# Fitting a nanobody to a YkgJ family cysteine cluster protein

The chemical problem at this site on a YkgJ family cysteine cluster protein was one of mixed character. Greasy side chains lay among acidic and basic ones, across helices, strands and loops. Covering a nonpolar group can pay well, but stripping water from a charged neighbor is costly unless the binder supplies a replacement partner.

Target sequence: MYTEIKFQCEIFCSSVCCGGATILTANEIGRLFKFFPITAGFRKIHPVSSSHKVYLQDFAIVYGGFYIIGDFIAGNRLKRRCRMLKESLCSIHGELKPLQCRIIPFSVTFPEDFQALVIAEKRKGAFRACKGFKEKAPLVWNGQLIEPELKENFYKLRENLIFQRNMMEKIFFSFKNTPQFKKFINAEEGLFEVPLLPEVIDEICEITGIQNRTEFLKVQKTLFINELVAGGIKNSLFIDALNAIERFKI

Starting nanobody (VHH) sequence: QVQLQESGGGLVAAGGSLRLSCAASGNKIEYPITGWYRQAPGKERELVASITRGNSTDYADSVKGRFTISRDNAKNTVYLAMASLKPEDTAVYYCAAKLYLPGSRDTRNPERWLYWGQGTQVTVSS

A model of the two together, with the target as the first chain:
């Protein structure tokens, strides 16, 4: 197992980590809602110790014997490629870049002392082709996070997850009686994605300074339509999201 | 660091039974997925059985109905009860562990497992 981790993203990355879902928090939506169609997603985390359970309790939904993390999901045009990648460069690099993207290769759902374990697992899978773990990269972890900006972003992301937990619970349980929810609860893994609720959109607007629900939904409607046109009309989640928006008659 | 220790291997007559144990030591990490692999001489390692912390199990076709994987979370130990043993079951048996992360679905590829025990020999005589 790693005792130190050296890491730096390549300037012209081939989108290894940008091939998955991009996670957003409510506090980030104000600067990002114009770039991504946004849904809610729920995924299971399997705790690896008693201290990991304690770490998760502040922001996880505990239900059905599982620890469930609720996030806002930034949609992408292609299933394995982030829509903000332009010629292998992130077009929103800097202050617009989501916190999850700023803490690569680390995972906010695990405490600092478990990061070597998580990274070792990811390097056998999702990060298998990642070139950021080179010998000359800066030291970023030695049992704890040591790069100050990375550590700040890591805990800011954790704080945002704690803040939004009640919003995510409202969404999660509003779909309790659906076949998709029941399928999710009965499986060991999976992703459960659903449209946003009206009252959660209002809370997001209040938090972020988006003027009102109508402004948010007009922008989002355009983004969902654009993704369906580009990716084909088989995305039932985005169709459900558009149907939900249509109910507001904006 | 984290060590997986197998025990319970040995020599047994065909039709006999053995129970293998895999105990995790060190940081007392409770792995979401634990499994047993075996490697016979001249063959590649193959998954025998796996179990999640939720007790969801998977078995190789060649051992279904004869082998049972189980776990004791309090002792951080996973067991493989082997019954109706055949000479074809002769192999070194390895305990392995991995995390259950989103997108980590390939439990039948040995390269995807983080930790391995040293192995315990099981020999089934005719």

All structures, and all verdicts on whether a change strengthened, weakened or maintained binding, came from computation rather than experiment. Numbering runs sequentially along each chain and follows no antibody scheme. Each step altered the nanobody and was compared with the working design, meaning the best one up to that point.

## Step 1: Leu114Phe

The first change was Leu114Phe, in CDR3, and the predicted outcome was a decline in binding. Phenylalanine kept the position hydrophobic but replaced a branched side chain with a larger, flat ring. Neither the starting design nor this variant could be placed reliably on the target, so no contact explained the loss. The change was dropped.

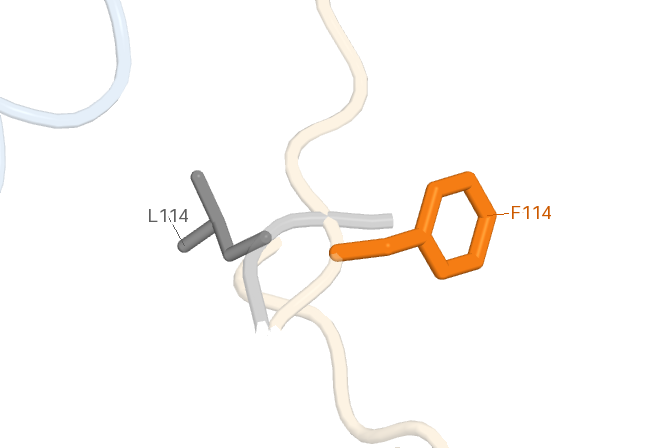
Leu114Phe, with the old binder overlaid on the new pose and no target residue near enough to draw; close-ups show the old side chain in gray, the new one in orange and target residues in blue. Here and below, any dashes link polar atoms that lie close in one sampled model; the discussion ignores those that don't recur across predictions.

## Step 2: Glu30Pro

Predicted binding after Glu30Pro, in CDR1, was worse than that of the working design. Proline removes a negative charge, restricts the backbone and has no amide hydrogen to donate. Any of these could have mattered, but the binding mode remained uncertain with either residue. Glutamate stayed.

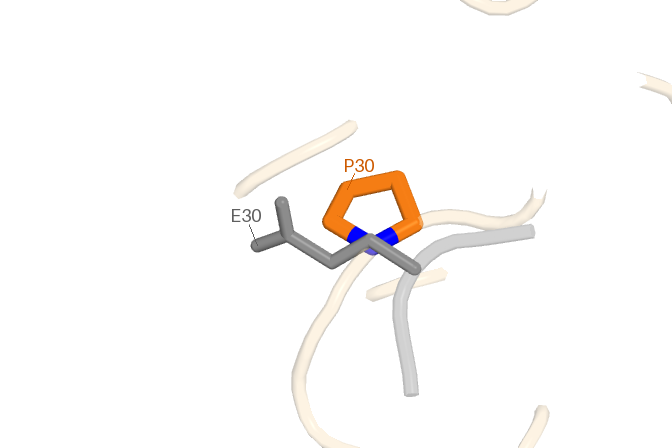
Glu30Pro, with the old binder overlaid on the new pose and no target residue within drawing range.

## Step 3: Lys98Arg

The model suggested that Lys98Arg, in CDR3, hindered recognition of the target. The swap looked conservative because it kept the positive charge, although arginine's broad guanidinium group has different geometric needs from lysine's compact amine. Without a trustworthy pose the cause stayed open, and lysine was retained.

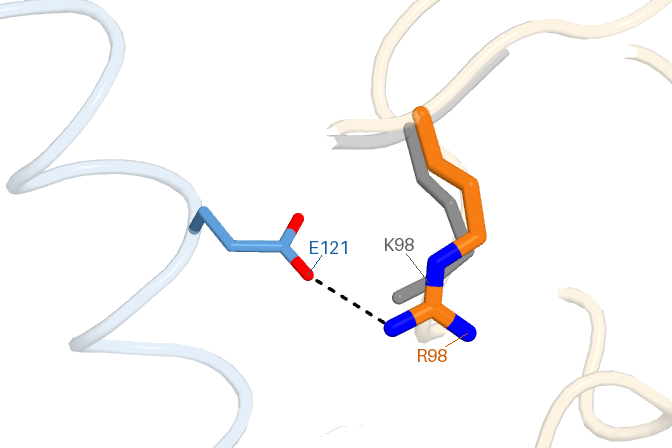
Lys98Arg, shown with the target's Glu121.

## Step 4: Leu101Asp

The calculations indicated that Leu101Asp, also in CDR3, disfavored complex formation. A short carboxylate is much harder to bury than leucine, which was one possible reason. Again, neither version docked convincingly enough to check the idea, and the starting sequence remained the working design.

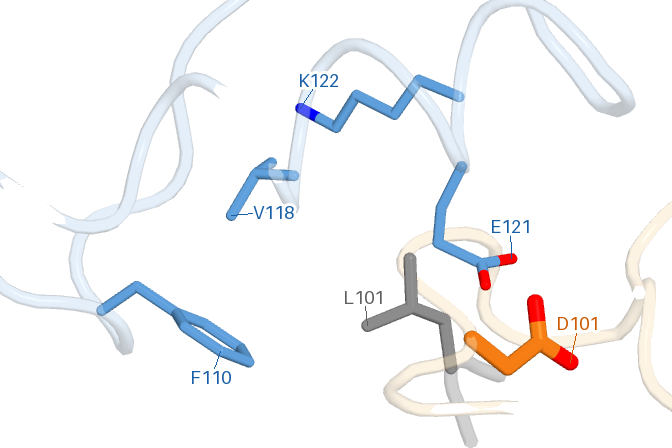
Leu101Asp, shown with the target's Phe110, Val118, Glu121 and Lys122.

## Step 5: Tyr100Leu

With Tyr100Leu, the nanobody was predicted to hold the target more firmly. The tyrosine version had lacked a dependable pose, whereas the new one had a defined arrangement, with Leu100 of CDR3 resting against His46 in a target loop.

A smaller aliphatic side chain may have fitted beside the histidine more easily than a rigid phenol, although there was no reliable earlier geometry to compare. Tyr100Leu was carried forward.

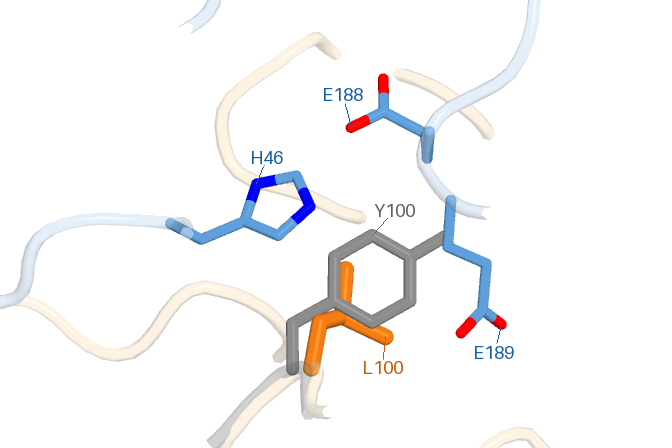
Tyr100Leu, shown with the target's His46, Glu188 and Glu189.

## Step 6: Gly54Arg

The Gly54Arg change, in CDR2, boosted predicted affinity. Glycine had only grazed the target's Glu188. Arginine lay against both Glu188 and Phe66, and it hydrogen-bonded to the backbone of the target's Gly64 and Gly65.

This chemistry plausibly suited the spot in several ways. Glycine-rich loops often leave carbonyl oxygens accessible to a donor, arginine can pack on an aromatic ring, and its positive charge complements a nearby glutamate. The working design now carried Tyr100Leu + Gly54Arg.

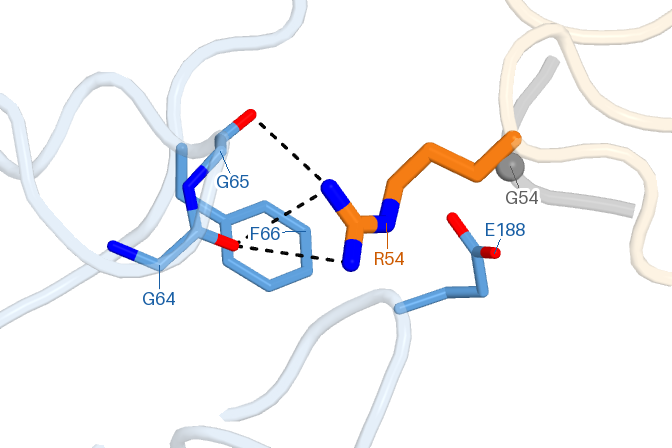
Gly54Arg, shown with the target's Gly64, Gly65, Phe66 and Glu188.

## Step 7: Leu99Phe

Next came Leu99Phe, in CDR3, and the computed outcome was a steep decline. Leucine had packed against Leu117, Val118 and Glu121 on a target helix, while its backbone hydrogen-bonded to Glu121. Phenylalanine still touched those residues and also reached the target's Val48, but the hydrogen bond was gone.

The ring probably displaced the loop enough to spoil that bond, so touching more of the target did not mean fitting it better. Leu99 was kept.

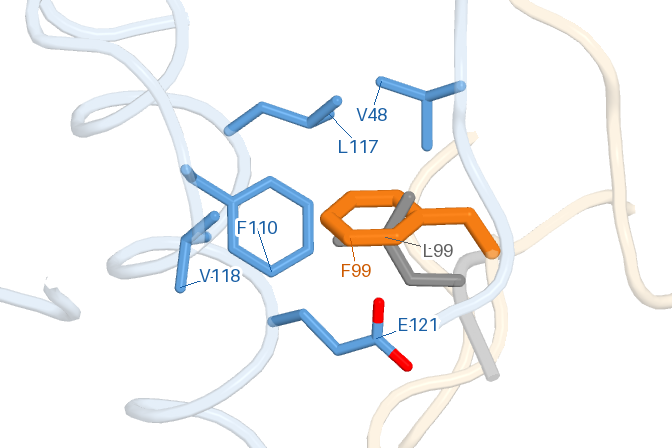
Leu99Phe, shown with the target's Val48, Phe110, Leu117, Val118 and Glu121.

## Step 8: Leu114Asn

Modelled binding after Leu114Asn was far worse than that of the working design. The CDR3 leucine had lain along the target's Ala120, Glu121 and Lys124, whereas asparagine found no lasting partner.

The effects spread. The nanobody's Ile29, Pro32 and Ser56 lost their packing on the target's Leu117, Val48 and Glu188, respectively. Its Leu101 gained contact with the target's Leu117, its Pro102 with Phe110, and its Arg112 formed a salt bridge with Glu121, but these gains evidently did not compensate.

Leucine seemed to brace the loop by covering the nonpolar portions of the helix side chains. Since phenylalanine had also fared worse, albeit without a reliable pose, shape probably mattered along with hydrophobicity. Leu114 stayed.

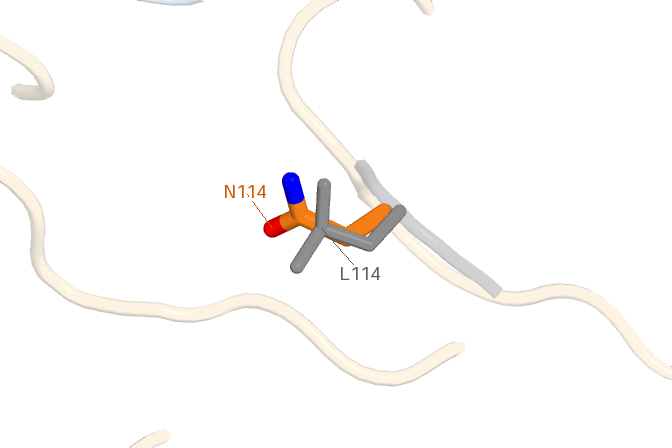
Leu114Asn, with the old binder overlaid on the new pose and no target residue close enough to appear.

## Step 9: Pro32Thr

The model suggested that Pro32Thr, in CDR1, impaired recognition. Proline had sat against the target's His46 and Val48. Threonine made no consistent contact, and the nanobody shifted on the surface.

Its Asn27 now hydrogen-bonded to the target's Val48 backbone, and its Tyr31 packed on Pro47 and Val48. However, the nanobody lost the packing of Ile29 on the target's Leu117, the backbone hydrogen bond between Glu30 and the target's Val48, and the hydrogen bond from Thr52 to the target's Glu188. Proline likely provided both a small nonpolar surface and the stiffness to position its neighbors. It was retained.

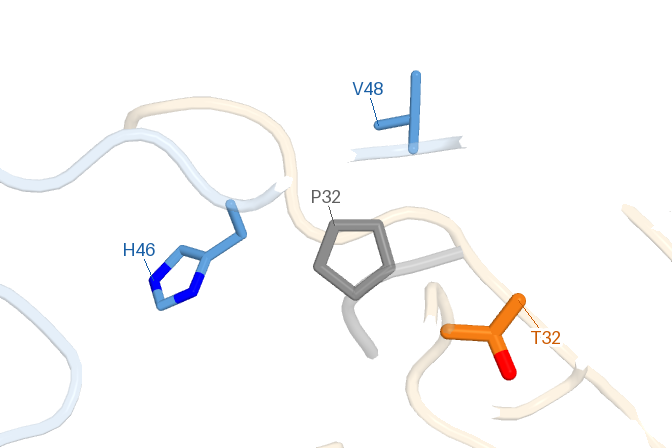
Pro32Thr, shown with the target's His46 and Val48.

## Step 10: Glu30Tyr + Ser104Lys

The calculations indicated that Glu30Tyr + Ser104Lys was roughly neutral toward complex formation. In CDR1, tyrosine preserved the backbone-to-backbone hydrogen bond that glutamate had made with the target's Val48. It added packing on Val48 and Ser49, plus hydrogen bonds to the backbone of Ser49 and Ser50.

In CDR3, Ser104 had hydrogen-bonded to the target's Glu121, while lysine made no persistent contact despite its complementary charge. A gain and a loss may have cancelled, but neither change was tested alone. The pair was not adopted.

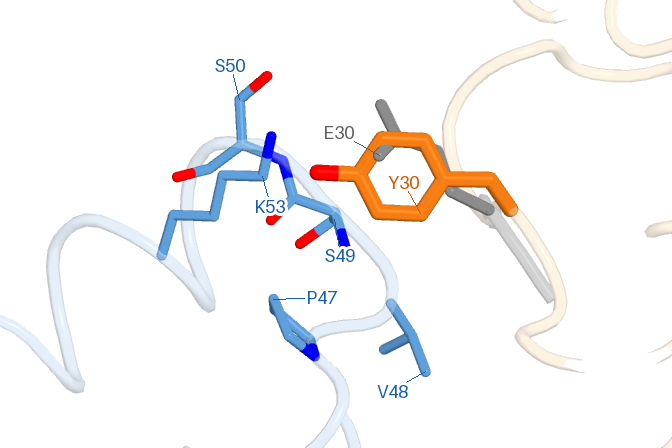
Glu30Tyr, shown with the target's Pro47, Val48, Ser49, Ser50 and Lys53.

## Step 11: Glu30Leu + Tyr115Trp

With Glu30Leu + Tyr115Trp, the nanobody was expected to hold the target much less firmly. Leu30 kept the backbone hydrogen bond to the target's Val48 and added packing against it. Trp115, in CDR3, touched the target's Met1 and Leu117, just as tyrosine had.

These contacts did not explain so large a drop, and the blame could not be assigned to either change. Both were discarded.

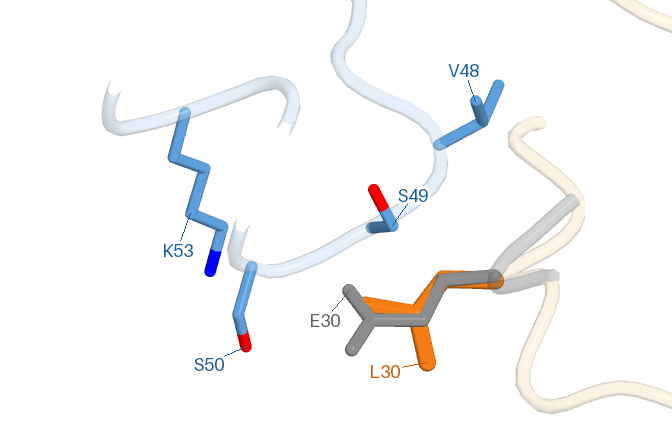
Glu30Leu, shown with the target's Val48, Ser49, Ser50 and Lys53.

## Step 12: Ile29Tyr + Ser56Arg

The Ile29Tyr + Ser56Arg pair compromised predicted affinity. In CDR1, Ile29 had touched the target's Leu117, and tyrosine extended this to the target's Val48 and Phe114. In CDR2, Ser56 had rested on the target's Glu188; arginine kept that packing, added a salt bridge to it and hydrogen-bonded to the Asn186 backbone. The nanobody's Tyr31 and Leu101 also gained packing on the target's Leu117 and Val118, respectively.

The richer contacts gave no account of the decline. Strain or the cost of burying polar groups might have outweighed them, but that was conjecture. Neither change was kept.

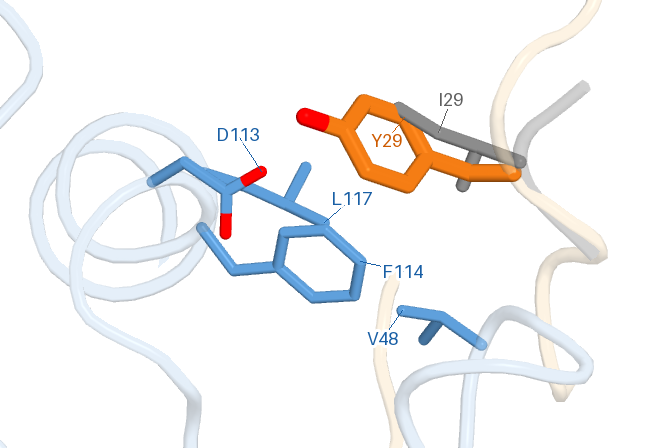
Ile29Tyr, shown with the target's Val48, Asp113, Phe114 and Leu117.

## Step 13: Thr52His

CDR2 then received Thr52His, and the predicted outcome was a sharp decline. Threonine had both packed on and hydrogen-bonded to the target's Glu188. Histidine preserved only the packing, and over in CDR1, Ile29 and Pro32 lost touch with the target's Leu117 and Val48.

Threonine's hydroxyl apparently sat at a good distance from the carboxylate. The bulkier imidazole can also donate a hydrogen bond, but it may have been poorly aimed and nudged the nanobody out of position. Thr52 remained.

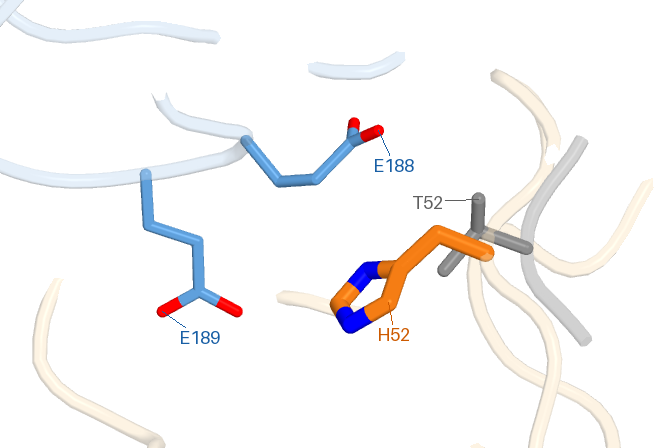
Thr52His, shown with the target's Glu188 and Glu189.

## Step 14: Tyr31Trp + Arg105Gly

Computed binding after Tyr31Trp + Arg105Gly was far better than that of the working design. In CDR1, Tyr31 had merely brushed the target's Leu117, whereas tryptophan packed properly against it. In CDR3, Arg105 had leaned on the target's Glu189, and glycine gave up that contact.

The broader indole may have covered the leucine more completely, while glycine may have relieved crowding or let CDR3 adopt a more comfortable shape. Because the changes came together, the gain belonged to the pair, and both were carried forward.

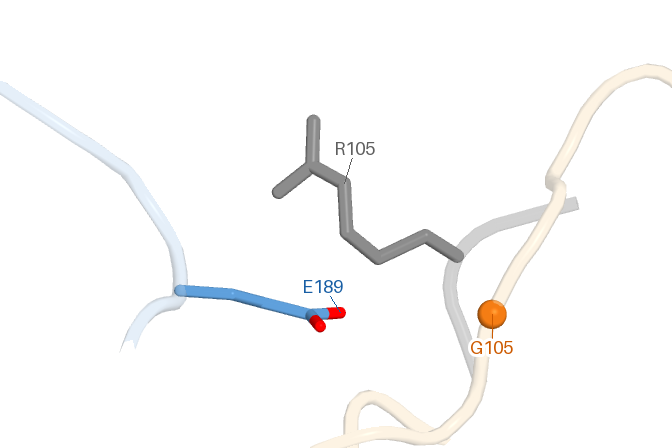
Arg105Gly, shown with the target's Glu189.

## The resulting design

The best design overall carried Tyr31Trp + Gly54Arg + Tyr100Leu + Arg105Gly. It was predicted to bind far better than the start, and its interface was modelled with confidence.

Final nanobody sequence: QVQLQESGGGLVAAGGSLRLSCAASGNKIEWPITGWYRQAPGKERELVASITRRNSTDYADSVKGRFTISRDNAKNTVYLAMASLKPEDTAVYYCAAKLLLPGSGDTRNPERWLYWGQGTQVTVSS

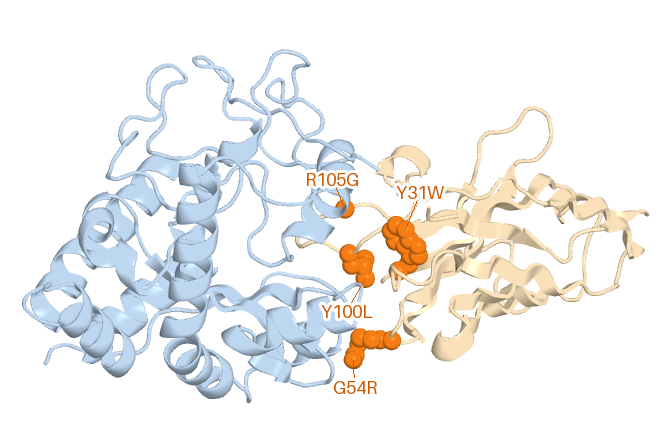
The whole final complex, with the target in pale blue, the nanobody in pale orange and the side chains that differ from the start as orange spheres.

## What this target wants from a binder

The predictions favored closely fitted nonpolar side chains along the target helix running from Leu117 to Lys124. The nanobody's Leu99 and Leu114 lay on that helix, Ile29 and Trp31 helped cover the target's Leu117, and Leu101 touched its Phe110, Glu121 and Lys122. Beside them, the nanobody's Lys98 formed a salt bridge with Glu121.

At the target loop containing His46 and Val48, the preference was for the nanobody's rigid Pro32 and aliphatic Leu100. Its Glu30 supplied a backbone hydrogen bond to Val48 and, in the final model, a salt bridge to the target's Lys53.

Around the target's Glu188, well-placed donors in CDR2 were favored: a small hydroxyl at Thr52 and a long cation at Arg54. In the final model, that arginine formed a salt bridge with Glu188 while also bonding to the target's Gly64 and Gly65 backbone.

The predictions argued against phenylalanine at nanobody positions 99 and 114, aspartate at 101, asparagine at 114, arginine at 98, histidine at 52, proline at 30 and threonine at 32. Extra bulk did well at position 54, where glycine had hardly reached the target, and tryptophan at the similarly loose position 31 was part of the favored pair with Gly105. Where a side chain already fitted, enlarging it tended to lower predicted binding, even when it added contacts.